A Helical Minibinder Against a Bacterial TIR Domain

We start with a 63-residue minibinder whose three helices lie against a bacterial TIR domain-containing protein. Its first and third helices cover a largely hydrophobic patch, while the short second helix and its flanking loops reach a more polar rim.

The target sequence is MNYKVFISHKKEDEEAALEIKSTLVESGVEAYLDVLDNTICGDGEKLTNHIKEKIRECTDIIVVLSEKTKFSWWVPFEIGMASQKDMPIANYLLNTQALPDYLEYWPRLKNKMDVKKYVETRKSIASKIVNERAFGTPIQFSNTISETQRFYSELKKKL

The starting binder is SKEFLRNFANKFLREAKRERDKLRKEVEETGGKGEYTEENLEDYFPSDEQKEEFKKLWEKFLQ

A model of the two together, with the target as the first chain:
Amino acid sequence: MNYKVFISHKKEDEEAALEIKSTLVESGVEAYLDVLDNTICGDGEKLTNHIKEKIRECTDIIVVLSEKTKFSWWVPFEIGMASQKDMPIANYLLNTQALPDYLEYWPRLKNKMDVKKYVETRKSIASKIVNERAFGTPIQFSNTISETQRFYSELKKKL
Amino acid sequence: SKEFLRNFANKFLREAKRERDKLRKEVEETGGKGEYTEENLEDYFPSDEQKEEFKKLWEKFLQ
Repeated sequence: MNYKVFISHKKEDEEAALEIKSTLVESGVEAYLDVLDNTICGDGEKLTNHIKEKIRECTDIIVVLSEKTKFSWWVPFEIGMASQKDMPIANYLLNTQALPDYLEYWPRLKNKMDVKKYVETRKSIASKIVNERAFGTPIQFSNTISETQRFYSELKKKL
Repeated sequence: SKEFLRNFANKFLREAKRERDKLRKEVEETGGKGEYTEENLEDYFPSDEQKEEFKKLWEKFLQ
């Protein structure tokens, strides 16, 4: 599978977004910055249309959140719309601040090493599911939890 | 599930309101000279208009 990760961030968090992109590229993953400027974030129709187009293009989203930006109203649209499509999404939380409890379902990445663990686990889970489908588990019997839910469970053990 | 995502959205709105109200008090107390100004609050936290737009778009999205 060809992974394409979009890194959603406010302009003020661009330095962290560039570090995440660099780490993904070092791990052999195609990655793009998606800056969410005030023109997009201030208009819910533009924001939801922007996110719909992104979801059609990418396989994964990493959301960069700071103390100031974690309460921005684009956050629930990004996370909710990606989650409705069962797309893997993780929060990269700047600084050592606690993850808000409403974000606990989605993985928290804190640093470069966590991004590497994300990629490793993502590829491992994808390989396991391909093998299960090829070698004996009918998809209808294996679908009690989604591929993304398995990925989150395994990744959280390593973070 | 749609129920899980609704609960997430509701909790986000409650926490964002709590933080916005707290920071609004700080802006009033500093006269807008601290780290946050009234304009900054709008950049990082949903306004009442944005909350209503959010609810409409969110329910449309969950259909």

The binder's F8, F12, F54, W58 and F61 sit over a target surface that includes W73, P76, F77, G80 and Y102. At the rim, the binder's Y44 hydrogen bonds to the target's E12. Every structure and outcome here comes from computational prediction and assessment of the interface, not from measurement. Each round edits the best binder so far, which we call the parent sequence.

Round one changes Y to H at position 44, Q to L at 50 and F to Q at 61, and predicted binding is about the same. H44 gives up the hydrogen bond to the target's E12 and moves against F71, while L50 makes no lasting contact. Q61 still touches the target's M81, and its backbone hydrogen bonds to Q84. New contacts may offset the lost ones. We keep the parent sequence.

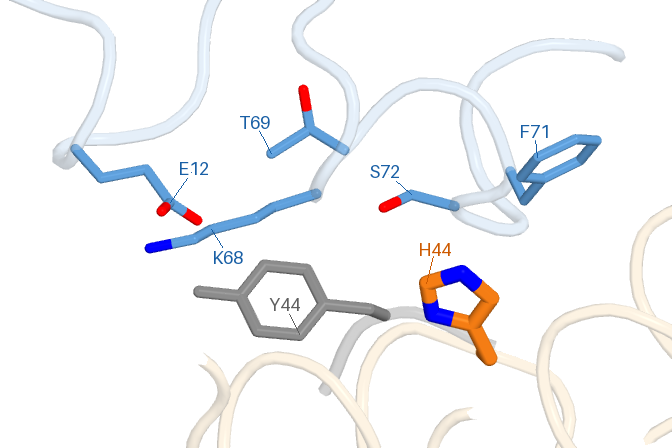
Y to H at position 44 near the target's E12, K68, T69 and F71, with the old side chain gray, the new one orange and target residues blue. The close-ups each come from a single predicted structure, whose polar contacts are dashed; the text goes by what most predictions agree on, which may be fewer bonds.

Round two changes A to M at position 16, in the first helix, for a large predicted gain. Alanine only grazes the target's F71, whereas methionine rests against the ring, as the binder's E15 now does too. The longer, flexible side chain probably buries aromatic surface that alanine leaves exposed. This becomes the parent sequence.

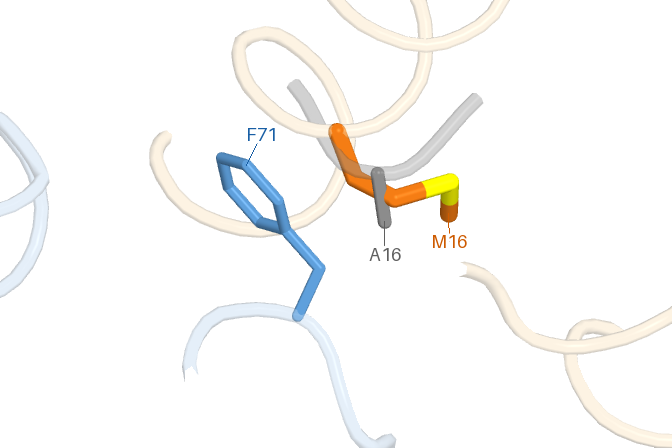
A to M at position 16 beside the target's F71.

In round three, F to M at both 54 and 61 is predicted to destabilize the complex severely. In the third helix, position 54 loses the target's P76 and position 61 loses Q84. Since glutamine at 61 was tolerated in other company, the ring at 54 may matter more, though neither edit is tested alone. Both are dropped.

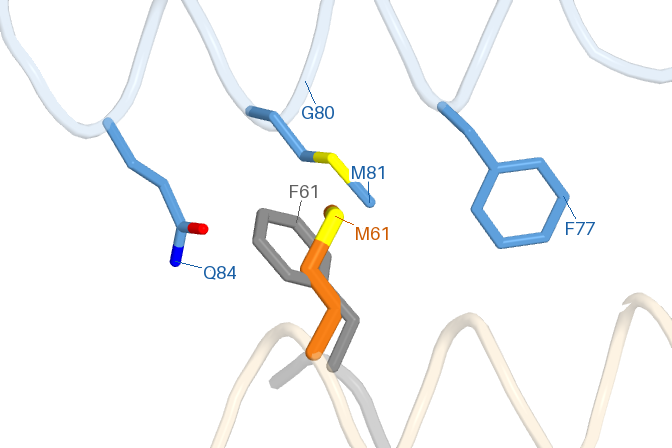
F to M at position 61 with the target's F77, G80, M81 and Q84.

Round four, D to S at position 43 in the second helix, is predicted to be tolerated, with no real change. The aspartate forms a salt bridge with the target's K68, which serine hardly reaches. An exposed ion pair competes with water, so it may contribute little. The parent sequence stands.

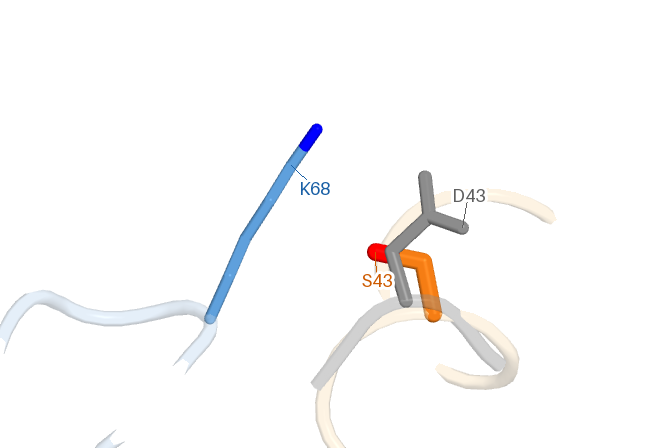
D to S at position 43 near the target's K68.

Round five changes E to Y at position 53, and predicted binding is much weaker. The glutamate, in the third helix, hydrogen bonds to the backbone of the target's G44. Tyrosine instead lies against G44 and E45, and the binder shifts, suggesting that the ring is awkward to accommodate. We keep glutamate.

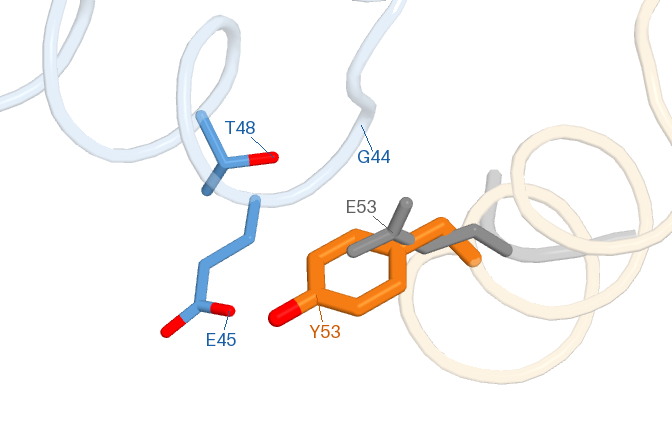
E to Y at position 53 near the target's G44, E45 and T48, with the old binder laid onto the new pose.

Round six combines F to L at position 8, E to R at 49 and Q to E at 50, and is predicted to stabilize the complex. L8 retains the target's P76, I79 and W106 but lets go of Y102 and L103. In the third helix, R49 and E50 now reach the target's C41 and I40, respectively. Engaging that loop may help, but no edit can take sole credit. All three enter the parent sequence.

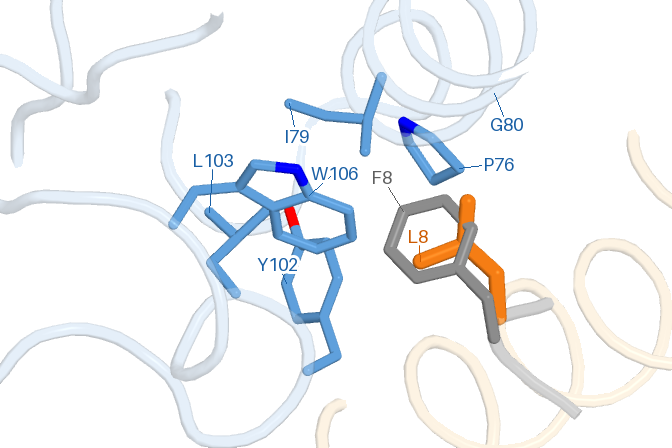
F to L at position 8 among the target's P76, I79, Y102, L103 and W106.

With K to L at position 11, round seven leaves predicted binding essentially unchanged. Both side chains lie against the target's Y102, so lysine's hydrocarbon stem apparently serves as well as leucine. Lysine stays.

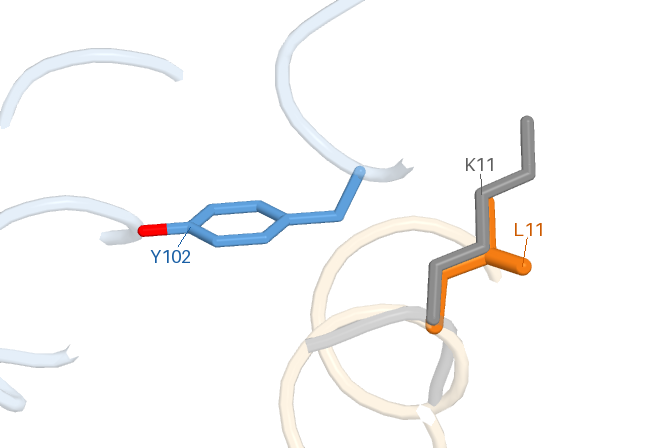
K to L at position 11 beside the target's Y102.

Round eight brings F to R at position 4, F to L at 45 and E to Y at 53, for a large predicted loss. R4 stays with the target's W106 but trades S83 for Y105, and L45 largely withdraws from F71. Y53 leaves the target's I40 and C41 for G42. Its new backbone hydrogen bond there evidently does not compensate, and nothing is carried forward.

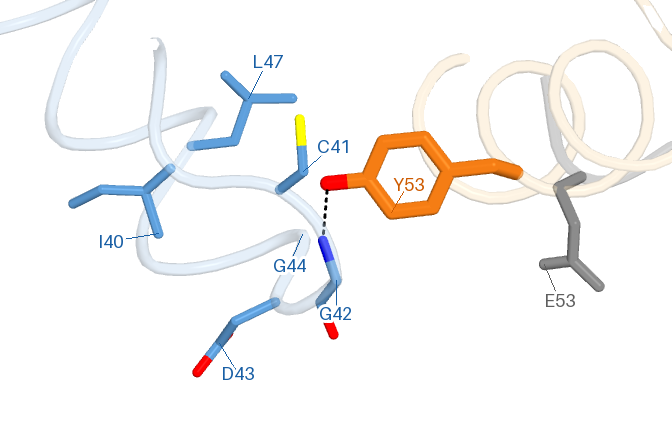
E to Y at position 53 along the target's I40, C41, G42 and G44.

In round nine, E to Q at position 50 with W to F at 58 is predicted to be highly damaging. Q50 loses the target's I40. Tryptophan spans the target's P76 and F77, but the smaller phenylalanine holds only F77, and the pose moves. The larger ring may help seat the third helix. We return to the parent sequence.

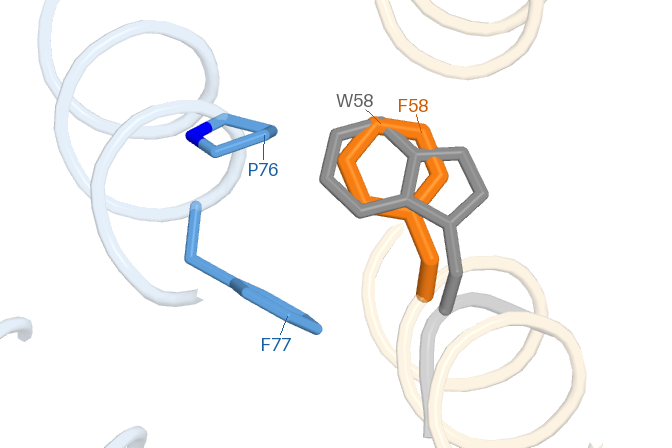
W to F at position 58 over the target's P76 and F77.

Round ten changes K to R at position 11 and L to K at 57, and predicted binding is far weaker. The complex cannot be modelled with confidence, so there are no new contacts to interpret. The parent's L57 nestles among the target's I40, G44, E45 and F77, where burying a charge could be costly, but that is inference. Both edits are discarded.

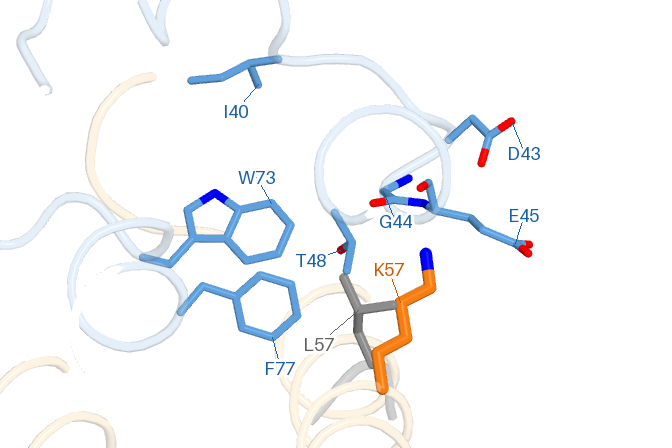
L to K at position 57 with the target's I40, G44, E45 and F77.

Round eleven makes D to K at position 43, L to A at 57 and W to Y at 58, and the predicted loss is large. K43 loses the target's K68, while A57 no longer reaches I40 or E45. Y58 keeps the target's P76 and F77, though with a smaller ring. Shrinking these two neighbors plausibly loosens the hydrophobic center. The parent sequence is retained.

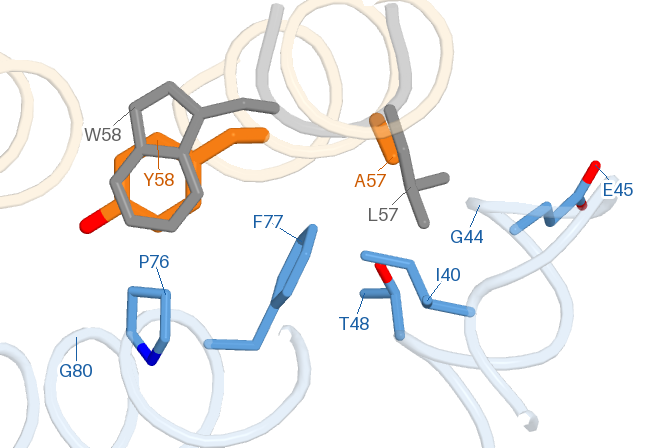
L to A at position 57 and W to Y at 58 near the target's I40, G44, P76 and F77.

Round twelve, with Y to N at position 44, E to R at 50 and E to Y at 53, is predicted to destabilize the complex. N44 leaves the target's E67 and K68, while R50 keeps I40 and Y53 keeps both I40 and C41. Lost rim contact may contribute, as may the tyrosine, which was unfavorable alone. We keep none of these.

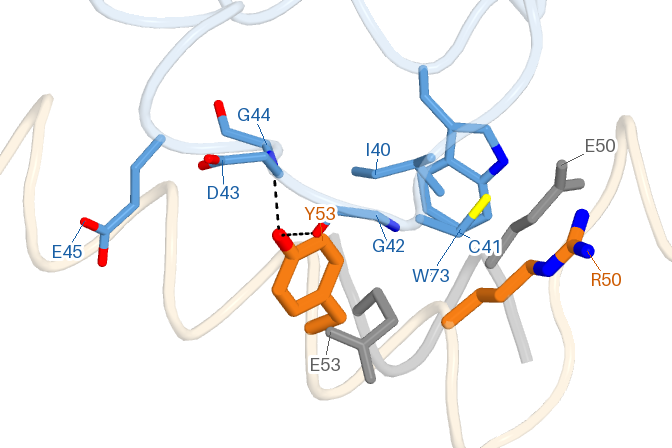
E to Y at position 53 and E to R at 50 near the target's I40, C41 and W73.

Round thirteen changes D to E at position 43, E to Q at 50 and W to F at 58, giving much weaker predicted binding. E43 loses the salt bridge to the target's K68, and Q50 again loses I40. F58 touches both P76 and F77 this time, so simply reaching those target residues seems insufficient. The parent sequence remains.

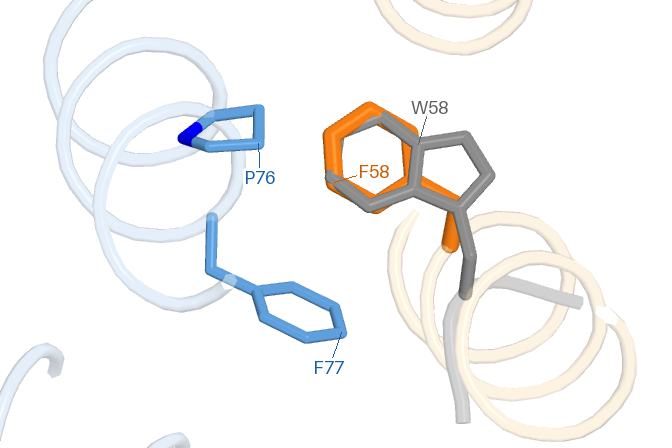
W to F at position 58 beside the target's P76 and F77.

In round fourteen, L to F at position 8, L to I at 57 and W to F at 58 are predicted to destabilize the complex greatly. F8 regains the target's Y102 and L103, but the pose shifts. I57 slides toward the target's G80 and M81, and F58 trades F77 for G80. The added contacts at 8 apparently cannot make up for a displaced third helix. We set these aside.

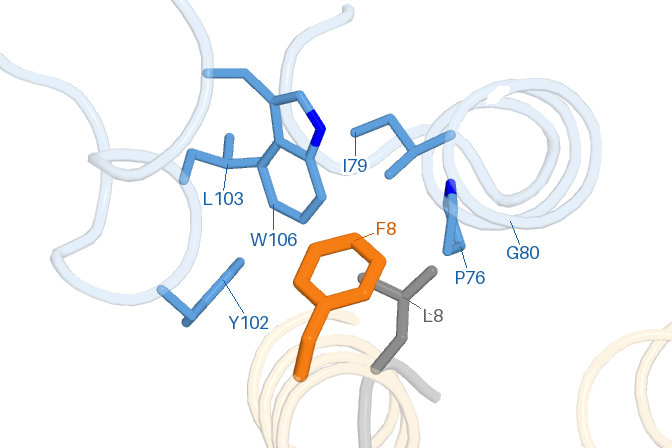
L to F at position 8 with the target's P76, I79, Y102, L103 and W106.

Round fifteen, P to M at position 46 and K to M at 51, is predicted to be advantageous. The loop proline only brushes the target's F71, while methionine extends to I40 and W73. Position 51 has no stable target contact before or after, so new hydrophobic burial at 46 is the likelier explanation, though it is not isolated. Both edits join the parent sequence.

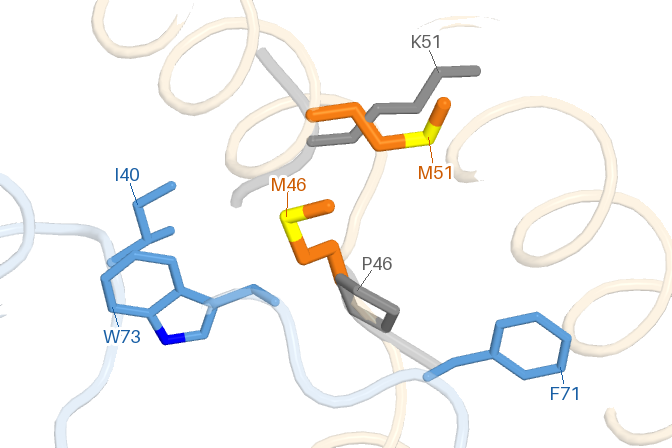
P to M at position 46 and K to M at 51, with the target's I40, F71 and W73.

Round sixteen changes F to S at position 12, D to N at 43 and F to A at 61, producing a large predicted loss. S12 loses the target's F71 and W73, and N43 swaps a hydrogen bond with K10 for one with N38. A61 gives up the target's F77, G80 and M81, leaving a backbone hydrogen bond to Q84. Removing both rings probably uncovers too much hydrophobic surface, and the edits are dropped.

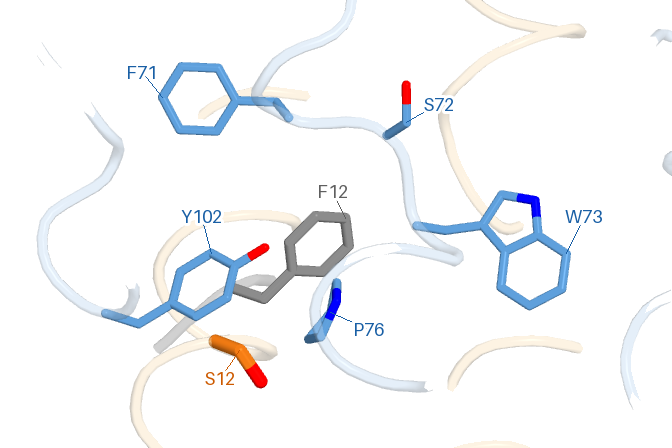
F to S at position 12 among the target's F71, W73, P76 and Y102.

The best design is therefore the one from round fifteen, carrying L8, M16, M46, R49, E50 and M51. Its interface is confidently modelled, and its predicted binding is far stronger than at the start.

The final sequence is SKEFLRNLANKFLREMKRERDKLRKEVEETGGKGEYTEENLEDYFMSDREMEEFKKLWEKFLQ

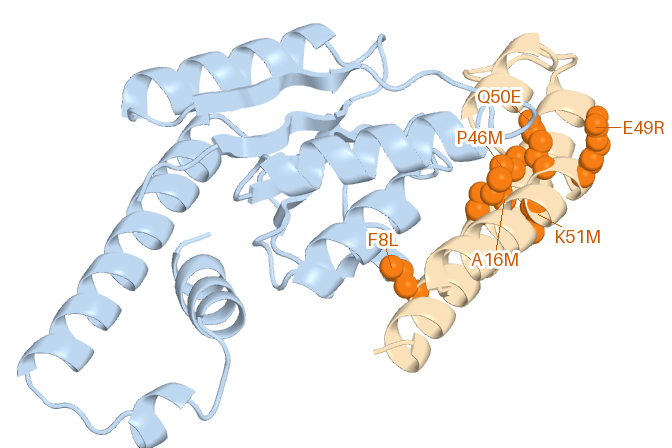
The final complex, with the target pale blue, the binder pale orange and side chains that differ from the start as orange spheres.

So what does this target want? The predictions favor broad hydrophobic coverage of its F71, W73, P76 and F77. On the binder, that means aromatic rings at 12 and 54, tryptophan at 58 and leucine at 57, although these were only changed alongside other edits. Methionine at 16, against the target's F71, is the clearest single gain. Methionine at 46 and glutamate at 50 appear to help by reaching the target's I40, while leucine suffices at 8. Phenylalanine at 61 covers the target's G80 and M81, though glutamine was tolerated there in one combination.

The predictions are more permissive at the binder's edges, accepting leucine at 11 and serine at 43. They argue against tyrosine at 53, and against combinations that put a charge at 57 or shrink the central hydrophobic side chains.